# Interface edits in a minibinder against an anti-sigma factor antagonist

The target was an anti-sigma factor antagonist from Pseudonocardiaceae.

Target sequence: MPSTEPNGLTAQSPANTRTTSRDAHGMRIEASHREDGVVLARVSGEVDLLSAPELRKWIQDEVSPPSGLVLDLDGIGFLGSAGLSVLAELTERSLGERLRWAIVATSRVVLRPLEATGLAAQMPVYAGIEEALGSVRAAD

Starting binder: MTKKELLERIEKLPPKEREAFYQYEKYAKSGNAKKMIEAEKKNFELFAKHQDLLRFIFEYYVVERKENQ

Modelled complex:
């Protein structure tokens, strides 16, 4: 029997990669949900006391195994202790939930806080996006 | 901003607020990220009002590692 189906909702021509963006408190997250199962998130601006909770929430909402995560942090102008807390939580989550993830970072703004707090030794940091993508795709 | 300008701005705050920033500076100087995070939670409203001071302390001691040890 025919039914009232909302077929019109499928009339869009979706891209192969789903992209989203979020702006909060001087921080911007631009994310691509790739066909290979990796979420590539480019974070720019300031990750500070006001914006870090939004980053935490975004990751909680958009990223879960089996998806991999690449955080490109090279657009960040400031990474404060609140932002470091979010990254430390991801490190713990990676171990406990087997979340495959990597960071792209080449700037002093990101690397010095990670080194100074000892977190750099606990997380997979790469200088380029392709290296990071390769590291999280390997368990595909 | 310079370290001198930071101190001048902190000294213009009420006594309880000055103490909060001086304690945060102490934690930043020692690289104690856990205590910095705890201080930020405890003093959220104050630190949000003066994010430029908080950012300078972090950049000065953690990113640039000036006067560290």
């Amino acid at each position: 029997m025919p039914s009232t189906e909302p077929n019109g909702l499928t009339a869009q021509s979706p891209a192969n990669t789903r992209t989203t963006s979020r702006d909060a408190h001087g921080m911007r997250i631009e994310a691509s949900h790739r066909e290979d199962g990796v979420v590539l998130a480019r974070v720019s601006g300031e990750v500070d006391l006001l914006s870090a909770p939004e980053l935490r929430k975004w990751i909680q909402d958009e990223v879960s195994p089996p998806s991999g995560l690449v955080l490109d942090l090279d657009g960040i102008g400031f990474l404060g202790s609140a932002g470091l807390s979010v990254l430390a939580e991801l490190t713990e989550r990676s171990l406990g939930e087997r979340l495959r993830w990597a960071i792209v970072a080449t700037s002093r703004v990101v690397l010095r806080p990670l080194e100074a707090t000892g977190l750099a030794a606990q997380m997979p940091v790469y200088a380029g996006i392709e290296e990071a993508l390769g590291s999280v795709r390997a368990a595909d | 901003m310079t370290k001198k300008e930071l101190l001048e701005r902190i000294e213009k705050l009420p006594p309880k607020e000055r103490e909060a920033f001086y304690q945060y500076e102490k934690y930043a100087k020692s690289g104690n990220a856990k205590k910095m995070i705890e201080a930020e939670k405890k003093n959220f409203e104050l630190f949000a009002k003066h994010q430029d001071l908080l950012r300078f302390i972090f950049e000065y001691y953690v990113v640039e590692r000036k006067e560290n040890q």

All structures and outcomes reported here were computed, and none was measured.

1. The first design combined E40K and F44L in binder helix 3 with E59S in helix 4. E40 had touched target L49 and hydrogen-bonded to target S81, F44 had rested on target L49 and L50, and E59 on target F78. Predicted affinity fell sharply, leaving the starting binder as the current lead. No reliable binding arrangement emerged, so the loss could not be traced to particular contacts.

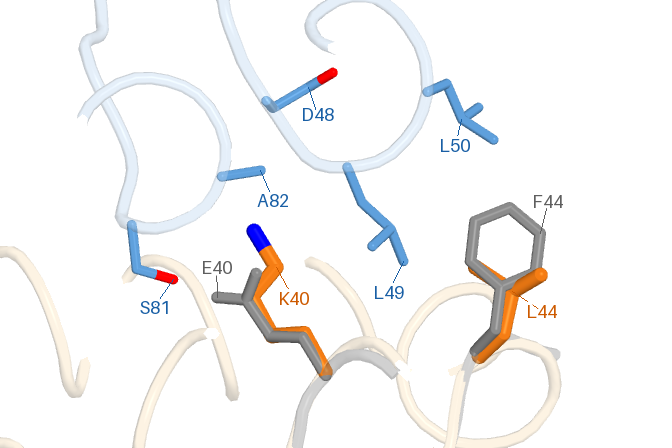
E40K and F44L near target L49, L50 and S81, with old side chains gray, new ones orange and target residues blue. Throughout, dashed lines are the polar contacts of just the one model drawn; the discussion ignores those that don't recur across predictions.

2. I37H and F44M in helix 3 accompanied F58Y in helix 4. I37 had touched target S81 and S85, F44 the target leucine pair, and F58 target residues F78 through S81, L84 and P113. The calculation strongly disfavored this design. The binder could not be placed with confidence; the added hydroxyl at 58 may have fitted poorly, but that edit was not isolated.

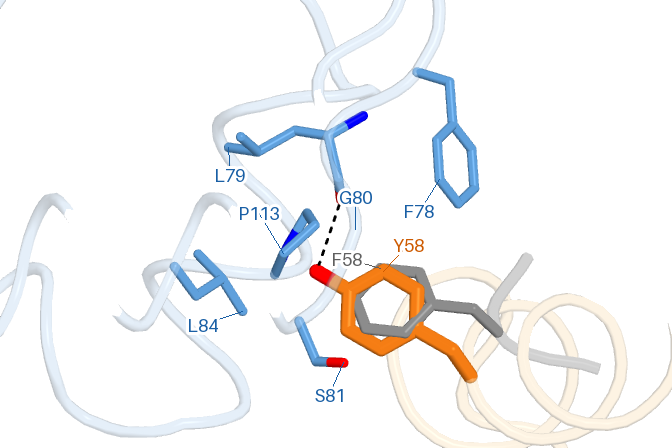
F58Y among target F78 through S81, L84 and P113.

3. G31L altered a binder loop glycine that had no lasting target contact. Computed binding went up greatly, and this design became the current lead. L31 lay against target A116, probably extending the hydrophobic interface. Elsewhere, binder Y24 and Q51 gained hydrogen bonds to target S81 and D48, respectively.

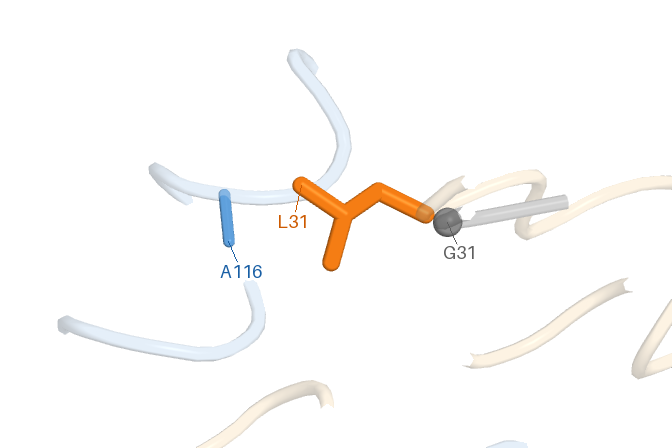
G31L beside target A116.

4. L46V in helix 3 was paired with the loop edit R65G. L46 had made no consistent target contact, while R65 had sat near the likewise positive target R112. The pair was predicted to be beneficial and was carried forward. V46 stayed off the interface and G65 only grazed R112, suggesting relief of charge repulsion, although neither edit was tested alone.

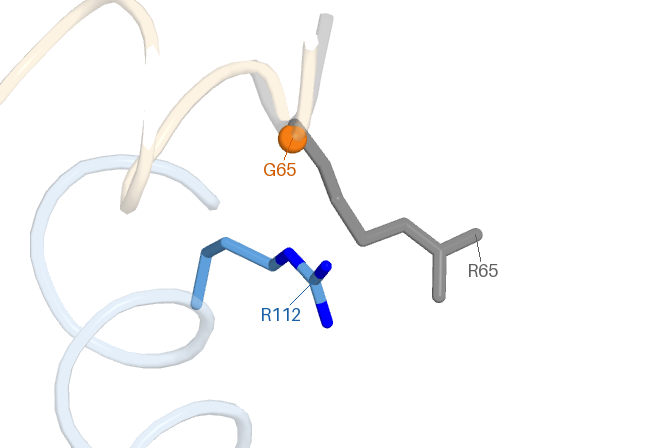
R65G beside target R112.

5. Y24T in helix 2 joined Q51Y and V62Q in helix 4. Y24 had hydrogen-bonded to target S81, Q51 had touched target L50, and V62 had met target P113 and made a backbone hydrogen bond with target R112. Predicted affinity hardly changed, and the current lead stood. The binder adopted a different pose, with Y51 against target S81, L84, T117 and L119, while T24 and Q62 lacked stable contacts. The tyrosine's packing may have offset the losses.

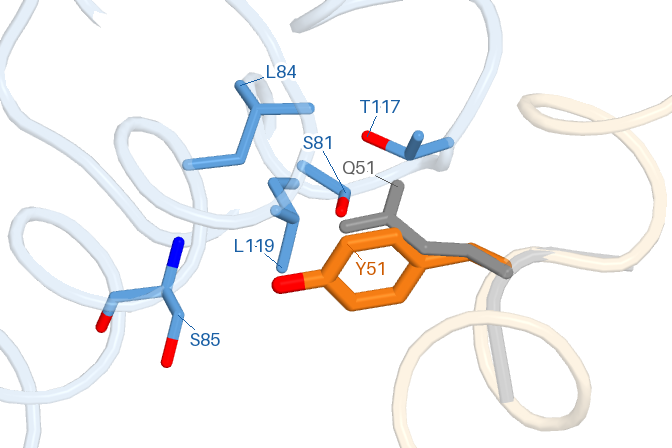
Q51Y near target S81, L84, T117 and L119, with the old binder overlaid on the new pose.

6. E25R reversed a helix 2 charge that had no regular target partner. The edit was predicted to be neutral and was not kept. R25 also lay outside the interface. Binder R55 lost its salt bridge to target E46, apparently at little cost.

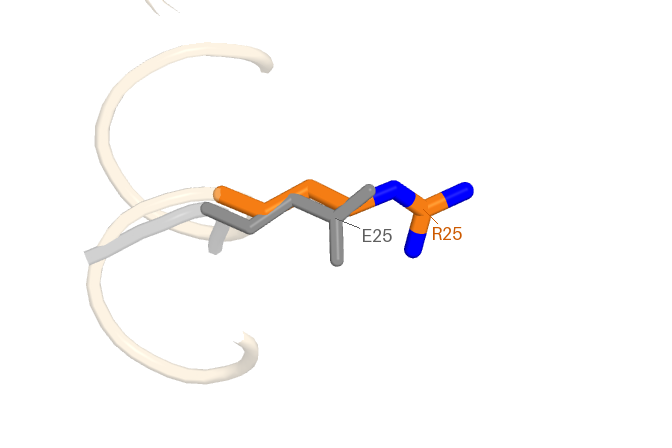
E25R, with no target residue close enough to draw.

7. E40D in helix 3 came with Q51K and E64K in helix 4. E40 had contacted target L49 and hydrogen-bonded to target S81 and the A82 backbone; Q51 had touched target L50, and E64 had brushed target R108. Predicted affinity rose, and all three edits entered the current lead. The shorter D40 kept both hydrogen bonds, K51 formed a salt bridge with target D48, and K64 remained marginal. Binder M36 and F44 gained contacts with target S81 and L50, respectively, while binder R55 lost its bridge to target E46. The new charge pair plausibly helped, though its share was not isolated.

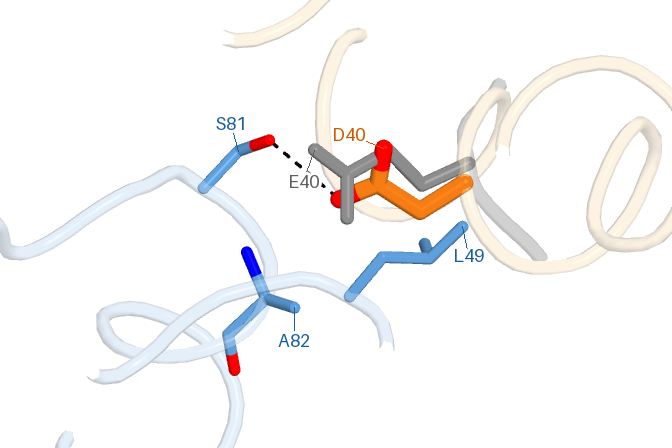
E40D beside target L49, S81 and A82.

8. F44W enlarged the helix 3 ring that lay on target L49 and L50. Computed binding held level, so F44 was retained. Tryptophan covered the same leucines, suggesting that the extra ring area added little.

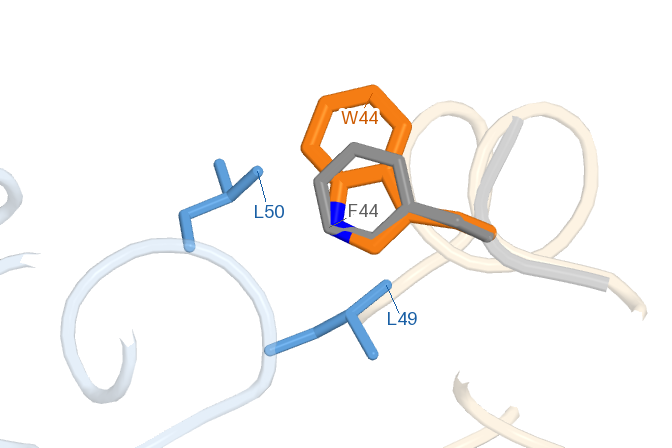
F44W beside target L49 and L50.

9. F44R was combined with the helix 4 edits F58M and V63G. F44 had covered the target leucine pair, F58 had spanned the target patch around G80, and V63 had made a backbone hydrogen bond with target R108. The set was computed to be unfavorable and was dropped. R44 traded leucine packing for a hydrogen bond to the target L49 backbone, M58 lost target L79, S81 and L84, and G63 merely skimmed target R112. Reduced nonpolar contact was a likely cause.

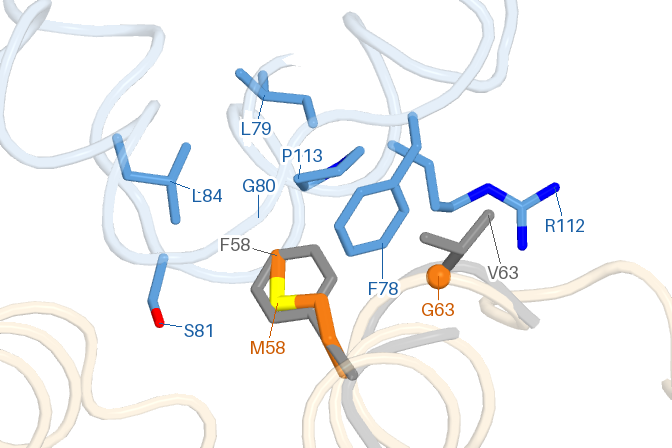
F58M and V63G near target F78 through S81, R112 and P113.

10. M36R and F47Y in helix 3 accompanied K51N. M36 had touched target S81, F47 had scarcely reached target L49, and K51 had engaged target D48 and L50. Computed binding went down steeply, and the current lead was unchanged. The pose shifted, none of the new residues held a contact, and binder L31 left target A116. The shift probably mattered, but no single edit could be blamed.

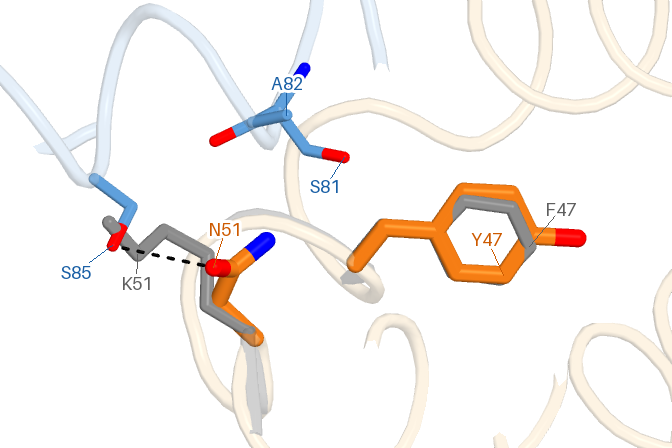
K51N and F47Y with target S81, A82 and S85, the old binder overlaid on the new pose.

11. L31G restored the loop glycine, alongside R55Q and V63R in helix 4. L31 had rested on target A116, R55 on target F78, and V63 had hydrogen-bonded with target R108. The design was predicted to be strongly deleterious and was set aside. G31 made only faint contact, Q55 kept F78 and hydrogen-bonded to target D48, and R63 lay against target V109, R112 and P113. Given design 3, losing the leucine probably explained much of the decline.

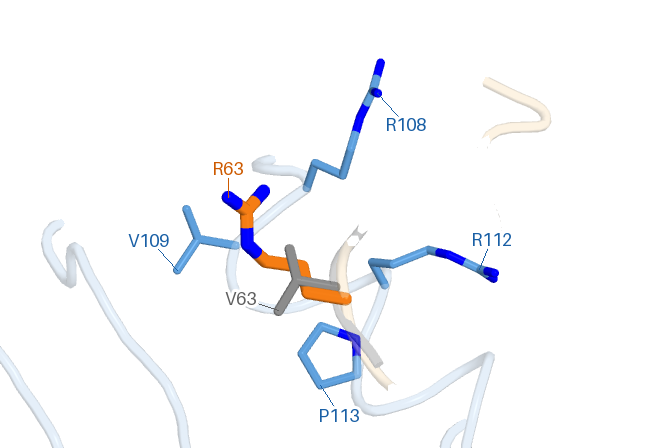
V63R near target R108, V109, R112 and P113.

12. Y24R, I37M and K51E altered helices 2, 3 and 4. Y24 had hydrogen-bonded to target S81, I37 had contacted target L84 and S85, and K51 had paired with target D48. Predicted affinity fell, and the edits were discarded. R24 and M37 preserved those interactions, but E51 put a negative charge beside D48, and binder D40 lost its bond to the target A82 backbone. Repulsion was a plausible contributor.

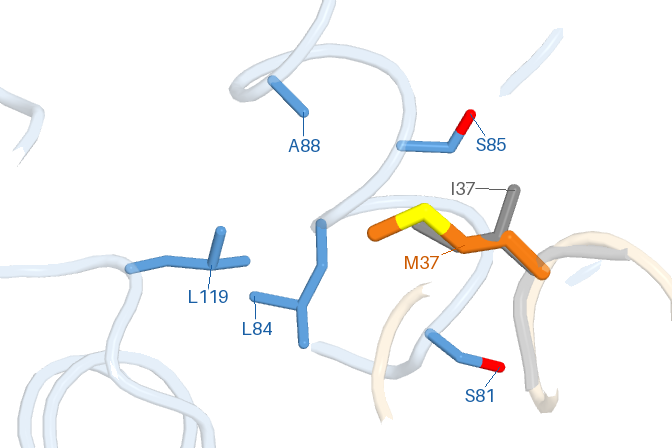
I37M near target S81, L84, S85, A88 and L119.

13. V63M lengthened the helix 4 residue that shared a backbone hydrogen bond with target R108. The calculation showed no clear preference, and valine stayed. M63 kept the bond and added packing against target R108, V109, R112 and P113; the contacts did not explain why this brought no gain.

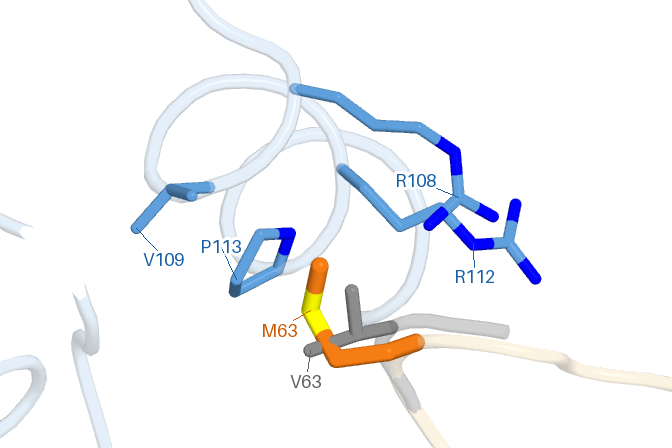
V63M near target R108, V109, R112 and P113.

14. I37Y, K51F and F58N were introduced together. I37 had lain on target L84 and S85, K51 on target D48 and L50, and F58 across the target patch around G80. They were computed to be highly unfavorable and were not adopted. In a different pose, Y37 met target F78, F51 moved to the region of target L84 and L119, and N58 hydrogen-bonded to target S81. Losing both the ring at 58 and the charge at 51 may have undermined the original arrangement.

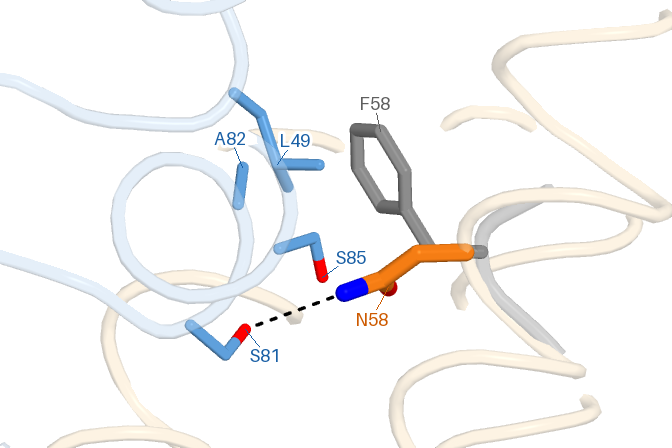
F58N with target L49, S81, A82 and S85, the old binder overlaid on the new pose.

15. K51R replaced the helix 4 lysine that bridged to target D48 and touched target L50. Predicted affinity stayed about the same, and lysine was retained. Arginine preserved both interactions, so either positive side chain appeared to suit this site.

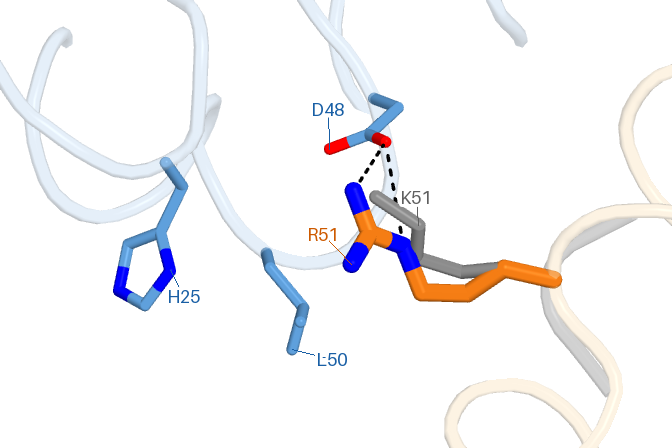
K51R near target H25, D48 and L50.

16. I37K in helix 3 was paired with E59Y in helix 4. I37 had touched target L84 and S85, and E59 target F78. The calculation disfavored the pair, leaving the current lead in place. K37 gained a salt bridge to target E89 but lost L84, while Y59 hardly reached F78. The new charge pair apparently did not repay the lost packing.

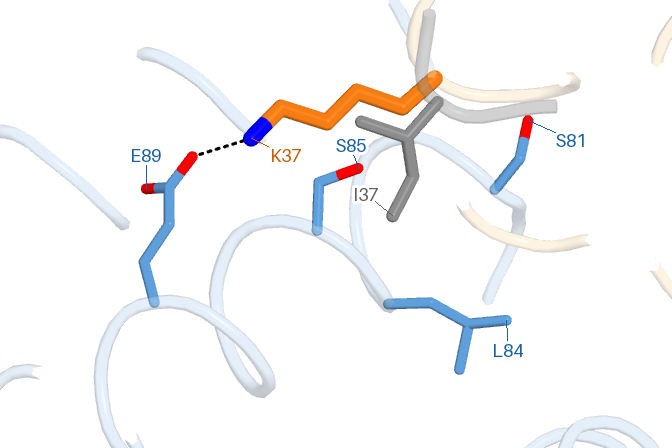
I37K near target S81, L84, S85 and E89.

17. L31F, F44L and K51N changed the loop and helices 3 and 4. L31 had contacted target A116, F44 target L49 and L50, and K51 target D48 and L50. The combination was predicted to be neutral and was not kept. F31 reached target A116 and T117, L44 held only L49, and N51 hydrogen-bonded to D48. Binder R55 formed a salt bridge to D48, perhaps standing in for the lysine.

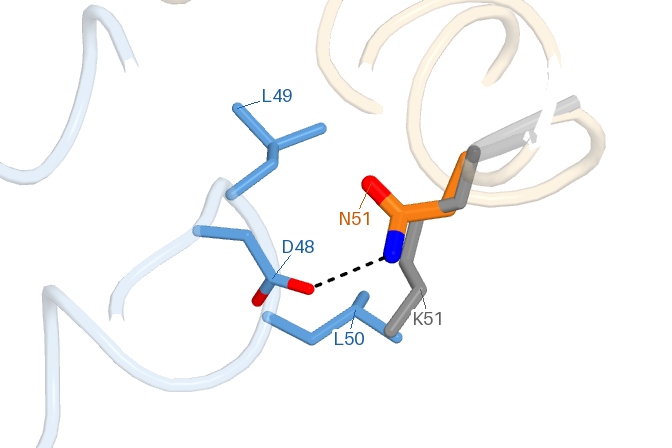
K51N near target D48, L49 and L50.

Design 7 was the best overall, carrying G31L, E40D, L46V, Q51K, E64K and R65G. Its interface was modelled with confidence, and its predicted affinity was far above that of the starting binder.

Final sequence: MTKKELLERIEKLPPKEREAFYQYEKYAKSLNAKKMIEADKKNFEVFAKHKDLLRFIFEYYVVKGKENQ

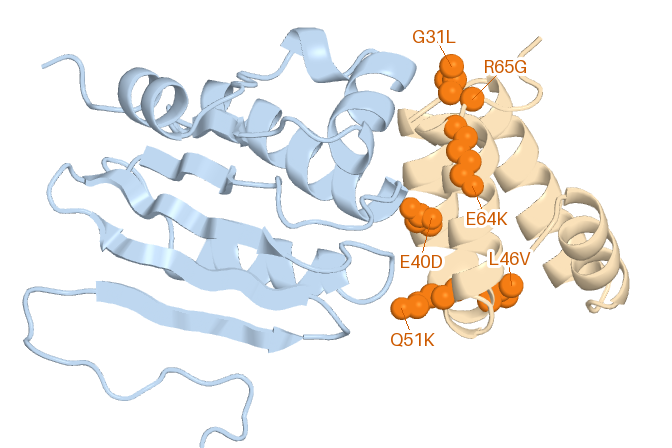
The final complex, with the target pale blue, the binder pale orange and side chains differing from the start shown as orange spheres.

The predictions most clearly favored a hydrophobic side chain at binder position 31, against target A116: leucine alone gave a large gain, and phenylalanine was tolerated in combination. They also favored designs keeping F58 on the target patch around G80 and I37 on target L84 and S85, although these positions were only changed alongside others. At binder position 44, phenylalanine or tryptophan covered target L49 and L50, and leucine was tolerated in one setting.

Among polar contacts, the favored design had binder D40 bonded to target S81 and the A82 backbone, binder Y24 bonded to the same serine, and a positive residue at 51 facing target D48, where lysine and arginine performed alike. The predictions argued against glycine at 31 and, less directly, against an acid near target D48 or arginine at 65 near target R112. Extra bulk at binder positions 44 or 63 brought no predicted benefit.